# Side-chain swaps in a minibinder against a DUF1330 protein

A helical arginine that hydrogen-bonded to two residues of the binder's tail marked the site on the target, a DUF1330 domain-containing protein from Cytophagales. All structures and outcomes here reflect a computer model's reading of the interface, and none was measured experimentally.

Target sequence: MLYFTQILFVNEGQEAVFHSFEDRVLPLLQRHRGELLYRVRPLKPAVVATAMGYPYEVHLVTFPTMADFEAYRDDPERLQHMPLKNQSIAKVLLIKGEQLS

Starting 74-residue binder: MLIKAPFNPYNSDKEAVDRTAAAVNREVERAAPGEPVRIEIYDLRGELVFSKEYEAAGDITEERMKEILYGMSI

Modelled complex:
Amino acid sequence: MLYFTQILFVNEGQEAVFHSFEDRVLPLLQRHRGELLYRVRPLKPAVVATAMGYPYEVHLVTFPTMADFEAYRDDPERLQHMPLKNQSIAKVLLIKGEQLS
Amino acid sequence: MLIKAPFNPYNSDKEAVDRTAAAVNREVERAAPGEPVRIEIYDLRGELVFSKEYEAAGDITEERMKEILYGMSI
């Protein structure tokens, strides 16, 4: 089981475009055995310290295997929406974790 | 023509995407417009994270490369 933490920084004023991107790609996670376990928009005061700026959203996503993640990443339907991501995303931090034992 | 470029999909920002897309585009511009081009992107550990062949150099743009790079995360 792979656990991905994604920290997303959105271009100021592009939040609606980012939401449109998410609405179109969210069902595609389930197509590839992915699961969105956690999705939060932290309020600014909740960010106690940062050297990376203020995140817009934080996601916890799981996939059973690396192949499942790669199938999601490369899904042609998902790739159609990358212009929305390109317009709205300023920065991504992606942490790949594996379940120990 | 074979083009290889590094890109970190685990920690990326607009500057990194723009820089990589521009570097790839400069190499694509060296090809004749009808010349086949293969693009390979490697992460910081040397792992292949993207590979695609284009029948002609004109089939890939700098803007499309940015979209590909943004698509390498979730």

Binder residues Y10, S12 and K14 paired backbone to backbone with target strand residues L94, V92 and A90. The binder's second helix lay against the target helix bearing that arginine, R78, and its terminal I74 occupied a largely hydrophobic pocket. Each design was compared with the baseline, the best design up to that point.

## S to R at position 12, R to K at 64, E to T at 67, M to I at 72

Before these swaps, binder S12 paired with target V92, E67 rested on target M82 and P83, R64 grazed target L79, and M72 grazed target F69 and R73. The combination was predicted to be strongly deleterious. No reliable pose emerged, and no single swap could be blamed.

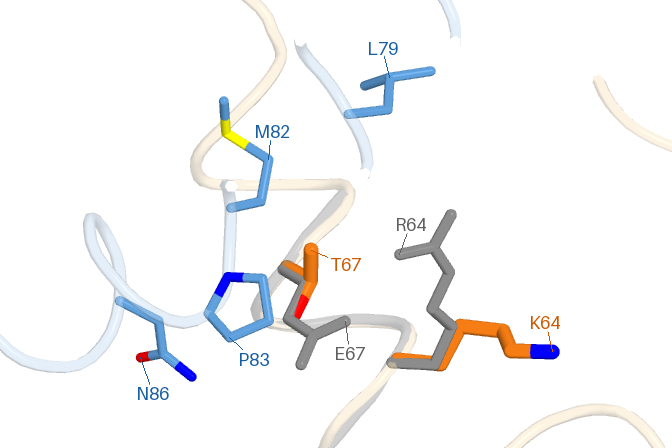
E to T at position 67 and R to K at 64 are overlaid on the earlier pose, with old side chains gray, new ones orange and target L79, M82, P83 and N86 blue. In every panel, a dashed line is a polar contact in that particular model; the text counts only contacts that most of the models share.

## Y to W at position 10

Tryptophan replaced the binder's loop residue Y10, which paired with and leaned on target L94. The design came out behind in the prediction. It could not be placed with confidence, leaving the cause unclear.

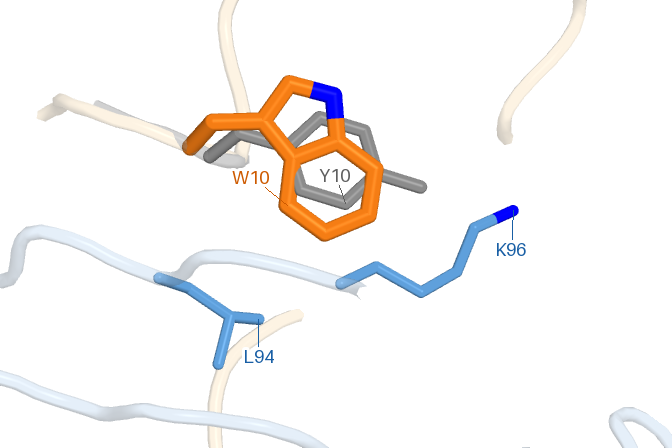
Y to W at position 10 is shown beside target L94 and K96.

## M to Q at position 72

Binder M72, in the second helix and only brushing target F69 and R73, became glutamine. Predicted binding was far worse, and the complex had no dependable pose. Such light contacts did not explain the loss, though a nonpolar side chain here may support the binder's own fold.

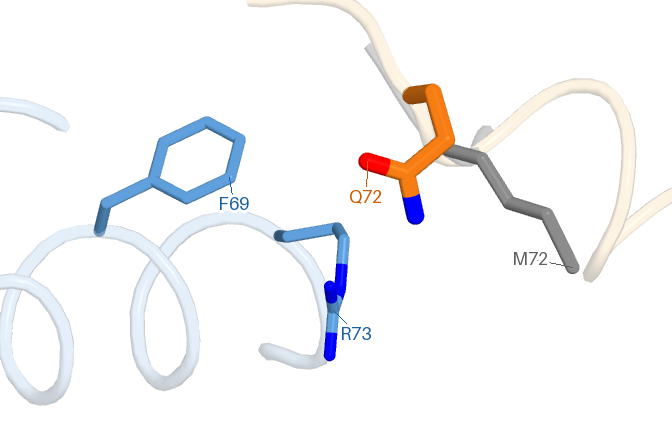
M to Q at position 72 appears with target F69 and R73.

## E to N at position 67

On the same helix, asparagine replaced E67, which lay against target M82 and P83. The swap was predicted to be beneficial and entered the baseline. N67 kept both contacts, suggesting that a shorter, uncharged side chain suited this nonpolar patch better than a carboxylate.

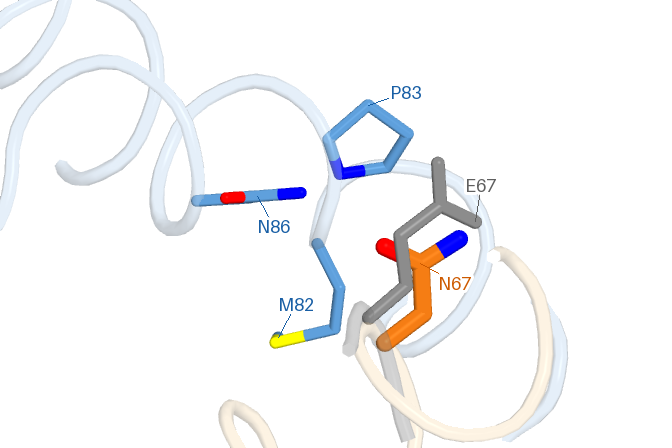
E to N at position 67 is drawn with target M82, P83 and N86.

## S to I at position 12

Binder strand residue S12, hydrogen-bonded to target V92 through the backbone, became isoleucine. This design came out ahead in the prediction and was carried forward. The pairing persisted, although binder K14 lost its bond to target A90 and binder Y70 its packing against target K85. Isoleucine's preference for strand geometry may explain a gain that the contacts did not.

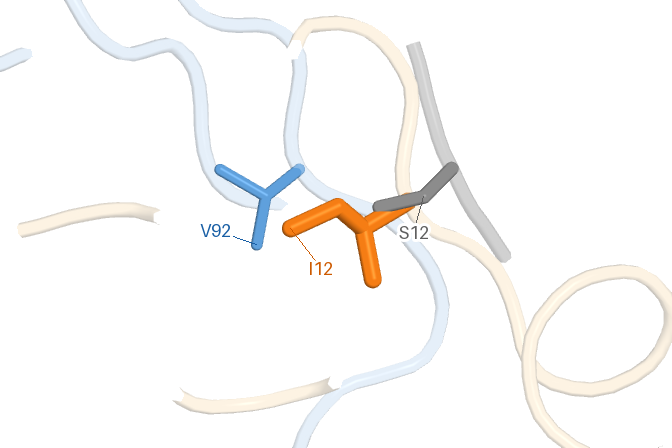
S to I at position 12 is shown next to target V92.

## Y to H at position 70

Histidine replaced the binder's helical Y70, which covered target N86 and I89 and bonded through its backbone to target K85. The swap was predicted to impair binding. H70 kept the K85 bond and added one to N86 but no longer reached I89, so the polar gain probably did not repay the smaller packing surface.

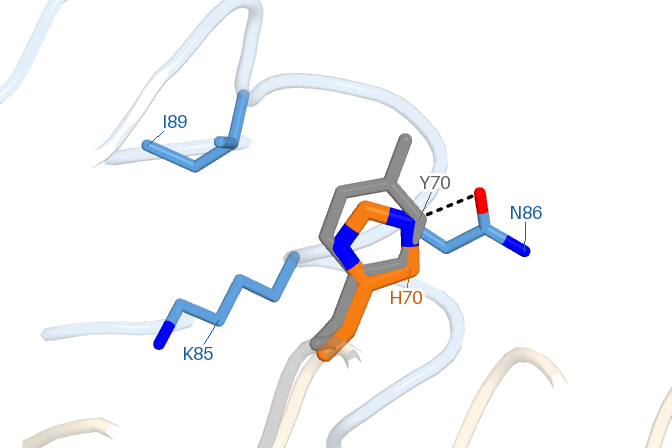
Y to H at position 70 appears with target K85, N86 and I89.

## E to G at position 63, Y to I at 70, G to Y at 71

Three residues of the binder's second helix changed: E63 had hydrogen-bonded to target N86, Y70 had contacted target K85, N86 and I89, and the G71 backbone had bonded to target R78. The design fell far behind in the prediction and lacked a credible pose. Glycine may have loosened the helix, or the new tyrosine crowded the target, but neither was tested alone.

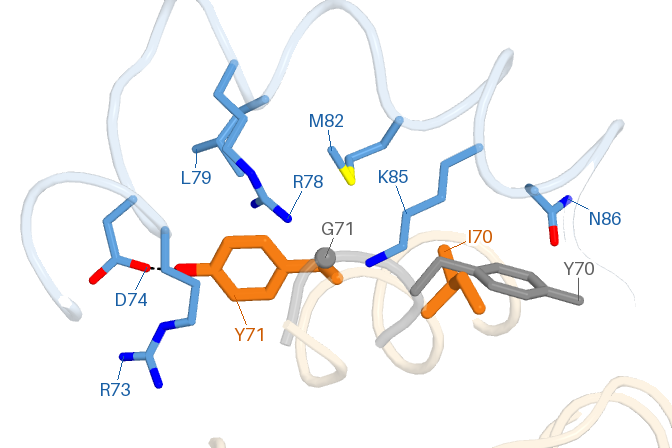
G to Y at position 71 and Y to I at 70 are shown amid target R73, R78, M82, K85 and N86.

## D to W at position 13

Binder strand residue D13, which lay against target K91 and formed a salt bridge with it, became tryptophan. The design was predicted to bind worse. W13 still touched K91, while binder I74 traded packing against target Q6 for L94. Giving up the charge pair for a bulky ring was the likely cost.

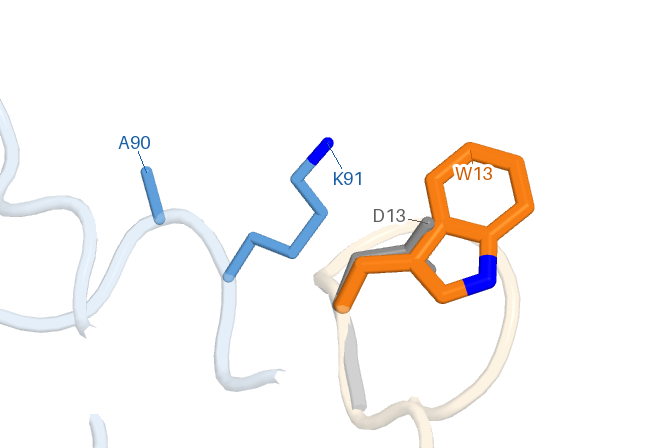
D to W at position 13 is drawn beside target A90 and K91.

## Y to N at position 10, N to L at 11, E to Q at 63, Y to M at 70

In the baseline, Y10 paired with target L94, N11 bonded to target K91 and touched L93, E63 bonded to target N86, and Y70 covered target N86 and I89. Together the swaps were predicted to be neutral, so the baseline stood. N10 gained a side-chain bond to the L94 backbone and M70 added packing against target K85, whereas L11 and Q63 lost their predecessors' hydrogen bonds. Gains and losses may have cancelled.

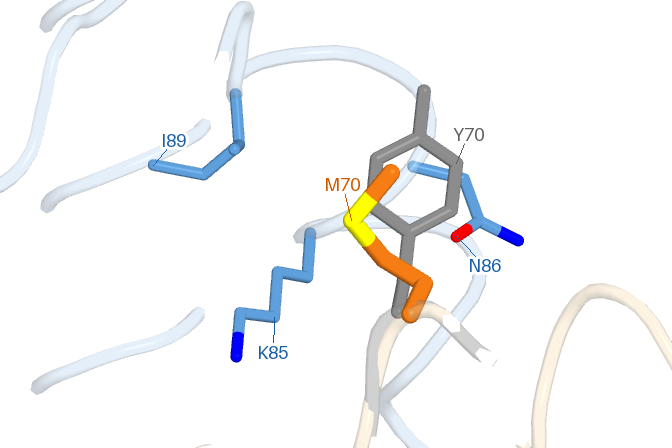
Y to M at position 70 is shown with target K85, N86 and I89.

## Y to I at position 10, K to M at 66, Y to F at 70

These swaps replaced binder Y10 on target L94, helical K66 at the fringe of target N86, and Y70 on target N86 and I89. They were predicted to impair binding severely. F70 preserved the tyrosine's contacts and M66 remained marginal, but I10 kept only its backbone pairing. Binder N11, E63 and N67 lost contacts with target L93, N86 and P83, respectively, suggesting a general loosening.

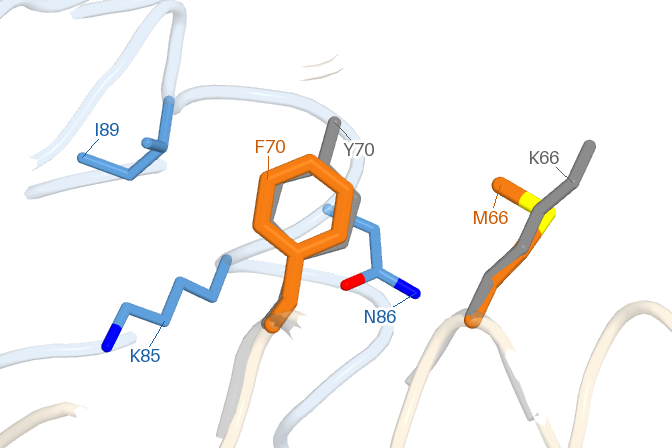
Y to F at position 70 and K to M at 66 appear near target K85, N86 and I89.

## I to F at position 74

Phenylalanine replaced the binder's terminal I74, which nestled among target F4, Q6, V61, F69 and Y72 while its backbone bonded to Q6, Y72 and R78. The swap was predicted to be deleterious. F74 also reached target L94 but retained only the Q6 bond, so the larger ring probably displaced the chain end.

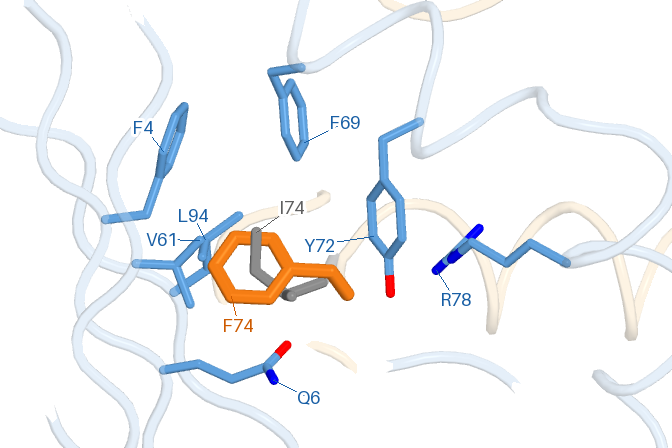
I to F at position 74 is shown among target F4, Q6, V61, F69, Y72, R78 and L94.

## N to E at position 11

Binder strand residue N11, hydrogen-bonded to target K91 and resting on L93, became glutamate. Predicted binding was essentially unchanged, and the swap was not kept. E11 held the L93 contact and formed a salt bridge with K91, apparently exchanging one polar interaction for another of similar worth.

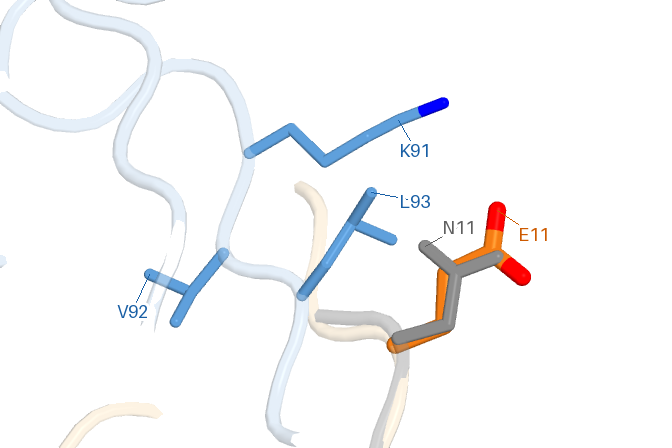
N to E at position 11 is drawn with target K91, V92 and L93.

## N to L at position 11, D to T at 13, F to W at 50

Binder N11 had contacted target K91 and L93, and D13 had formed a salt bridge with K91; F50, on another binder strand, had no consistent partner. The triple swap was predicted to improve binding and became the baseline. L11 rested on L93, T13 on K91, and W50 skimmed target R73 and D74, while binder Y70 lost touch with target I89. Nonpolar packing and threonine's strand preference may have outweighed the lost polar bonds, but the contributions were not separable.

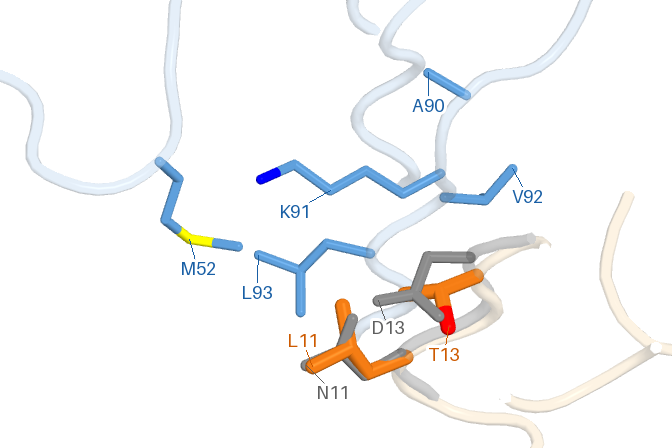
N to L at position 11 and D to T at 13 appear with target M52 and A90 through L93.

## W to I at position 50

Isoleucine replaced the binder's new W50, at the edge of target R73 and D74. This design came out behind in the prediction. I50 did pack against R73, so the contacts offered no clear reason for the preference for tryptophan.

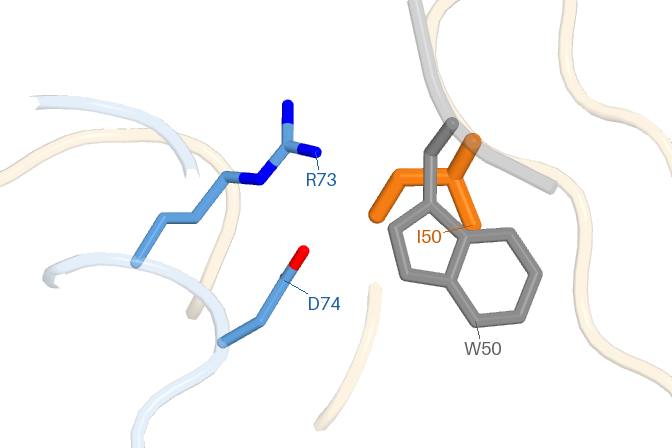
W to I at position 50 is shown beside target R73 and D74.

## Y to I at position 10, I to D at 12, W to Y at 50, I to Q at 74

Binder Y10 and I12 had paired with target L94 and V92, W50 had skimmed target R73 and D74, and I74 had filled the pocket. With all four swapped, the design was predicted to bind far worse. No trustworthy pose remained. Aspartate's poor fit to strands and a polar amide in the pocket were both plausible causes.

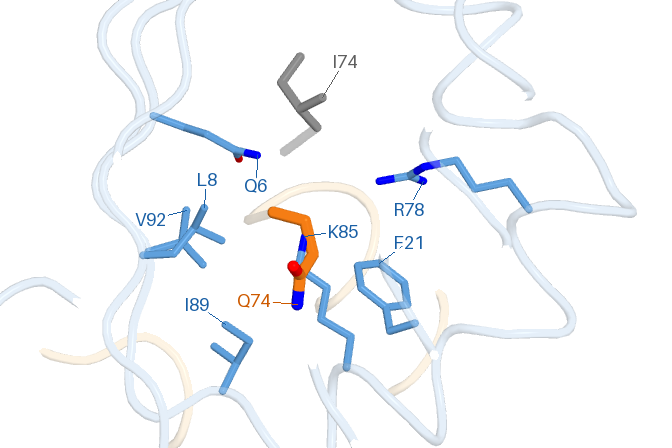
I to Q at position 74 is overlaid on the earlier pose, near target Q6, L8, F21, R78 and K85.

## L to I at position 11, I to V at 12, I to N at 74

These swaps altered binder L11 on target L93, I12 opposite target V92, and I74 in the pocket. The predicted effect was strongly deleterious. Both strand positions kept their contacts, but N74 lost target F4, V61, F69 and Y72. The vacated hydrophobic surface was the likeliest cause, although that swap was not isolated.

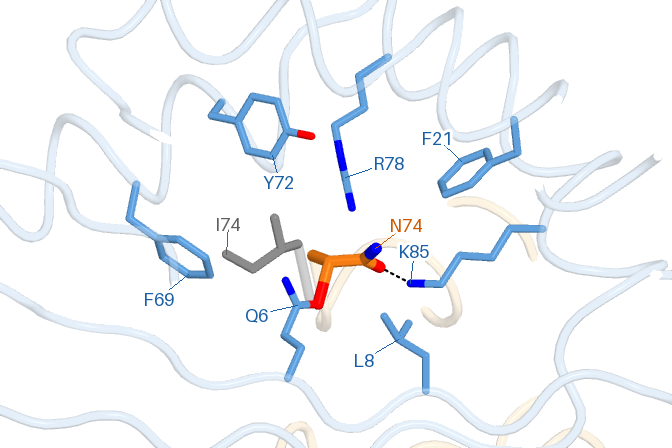
I to N at position 74 is drawn among target Q6, L8, F21, F69, Y72, R78 and K85.

## I to W at position 74

Binder I74, enclosed by target F4, Q6, V61, F69 and Y72, became tryptophan. The design came out far behind in the prediction. W74 reached target T5, H59 and L94 but lost F69 and the bonds from its backbone to Y72 and R78. As with phenylalanine, the ring seemed too large to leave the terminus seated.

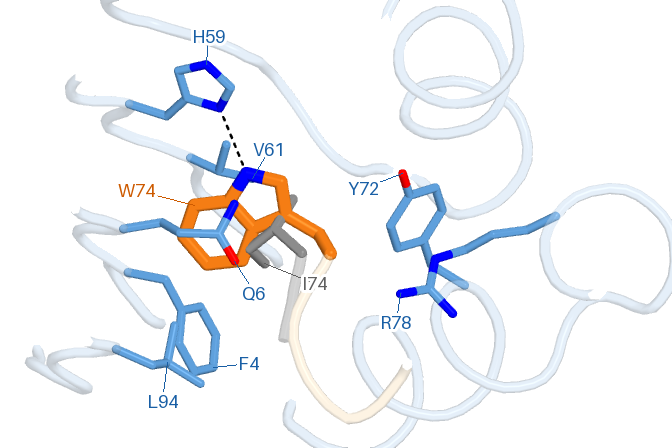
I to W at position 74 appears with target F4, Q6, H59, V61, Y72, R78 and L94.

## Y to W at position 10, on the updated baseline

Tryptophan again replaced binder Y10, still paired with and resting on target L94. The swap was predicted to impair binding here too. W10 kept both interactions and also touched target K96, so its contacts left the decline unexplained.

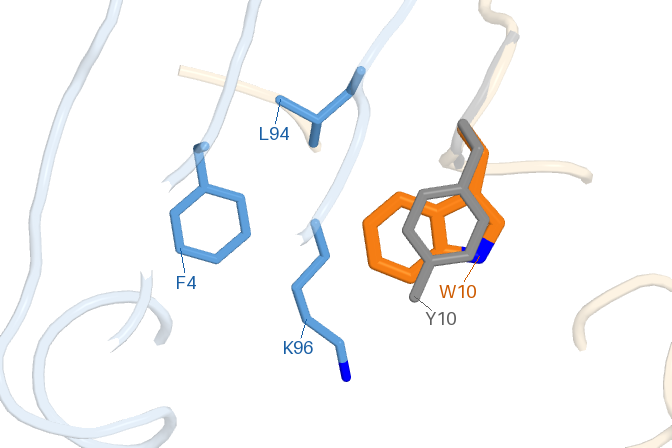
Y to W at position 10 is shown with target F4, L94 and K96.

## Y to N at position 10, V to L at 49, Y to M at 70, I to P at 74

Binder Y10 had paired with target L94, the backbone of strand residue V49 had bonded to target R73, Y70 had contacted target K85 and N86, and I74 had occupied the pocket. The design was predicted to bind better and became the baseline.

N10 added a side-chain bond to the L94 backbone, L49 kept the R73 bond, and M70 lay across target K85, N86 and I89. P74 sat against target F4, Q6, F69 and L94, its backbone bonded only to R78. Binder K14 also regained its pairing with target A90. Proline may have stiffened the tail while keeping it compact and nonpolar, but no swap could be credited alone.

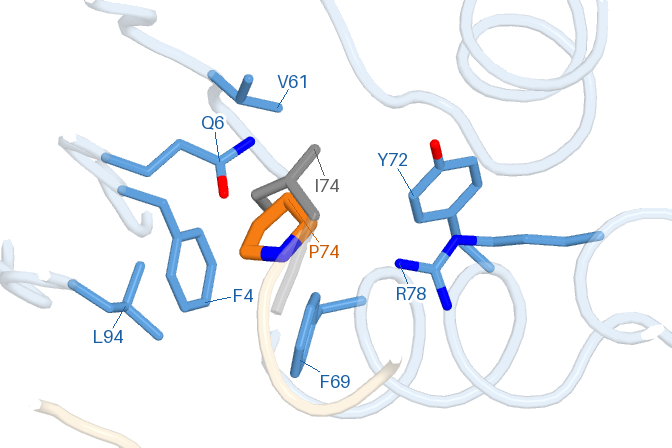
I to P at position 74 is drawn among target F4, Q6, V61, F69, Y72, R78 and L94.

## The combined swaps and the target's preferences

This last design was the best overall and was predicted to bind far better than the start, with a confidently modelled interface. It carried N10, L11, I12, T13, L49, W50, N67, M70 and P74.

Final sequence: MLIKAPFNPNLITKEAVDRTAAAVNREVERAAPGEPVRIEIYDLRGELLWSKEYEAAGDITEERMKNILMGMSP

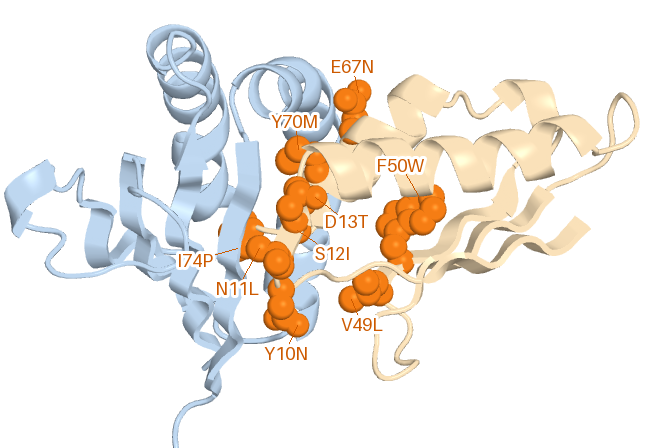
The final complex is shown with the target pale blue, the binder pale orange and side chains that differ from the start as orange spheres.

Along the target strand, the predictions favored backbone pairing from binder positions 10, 12 and 14 to L94, V92 and A90. Isoleucine was preferred to serine at 12, and N10, L11 and T13 were accommodated within combinations. Tryptophan was disfavored at 10 and 13, yet preferred to isoleucine at 50, beside target R73.

On the binder helix, they favored uncharged N67 against target M82 and P83, and tyrosine or, in combination, methionine at 70 against target N86. Histidine at 70 and especially glutamine at 72 were swaps to avoid.

At the tail, the predictions favored bonds from the backbone of binder positions 71, 73 and 74 to target R78, with a compact nonpolar residue at 74 against target F4 and F69. Isoleucine served, as did proline alongside other swaps. Aromatic rings there were disfavored, and polar amides appeared only in designs predicted to bind far worse.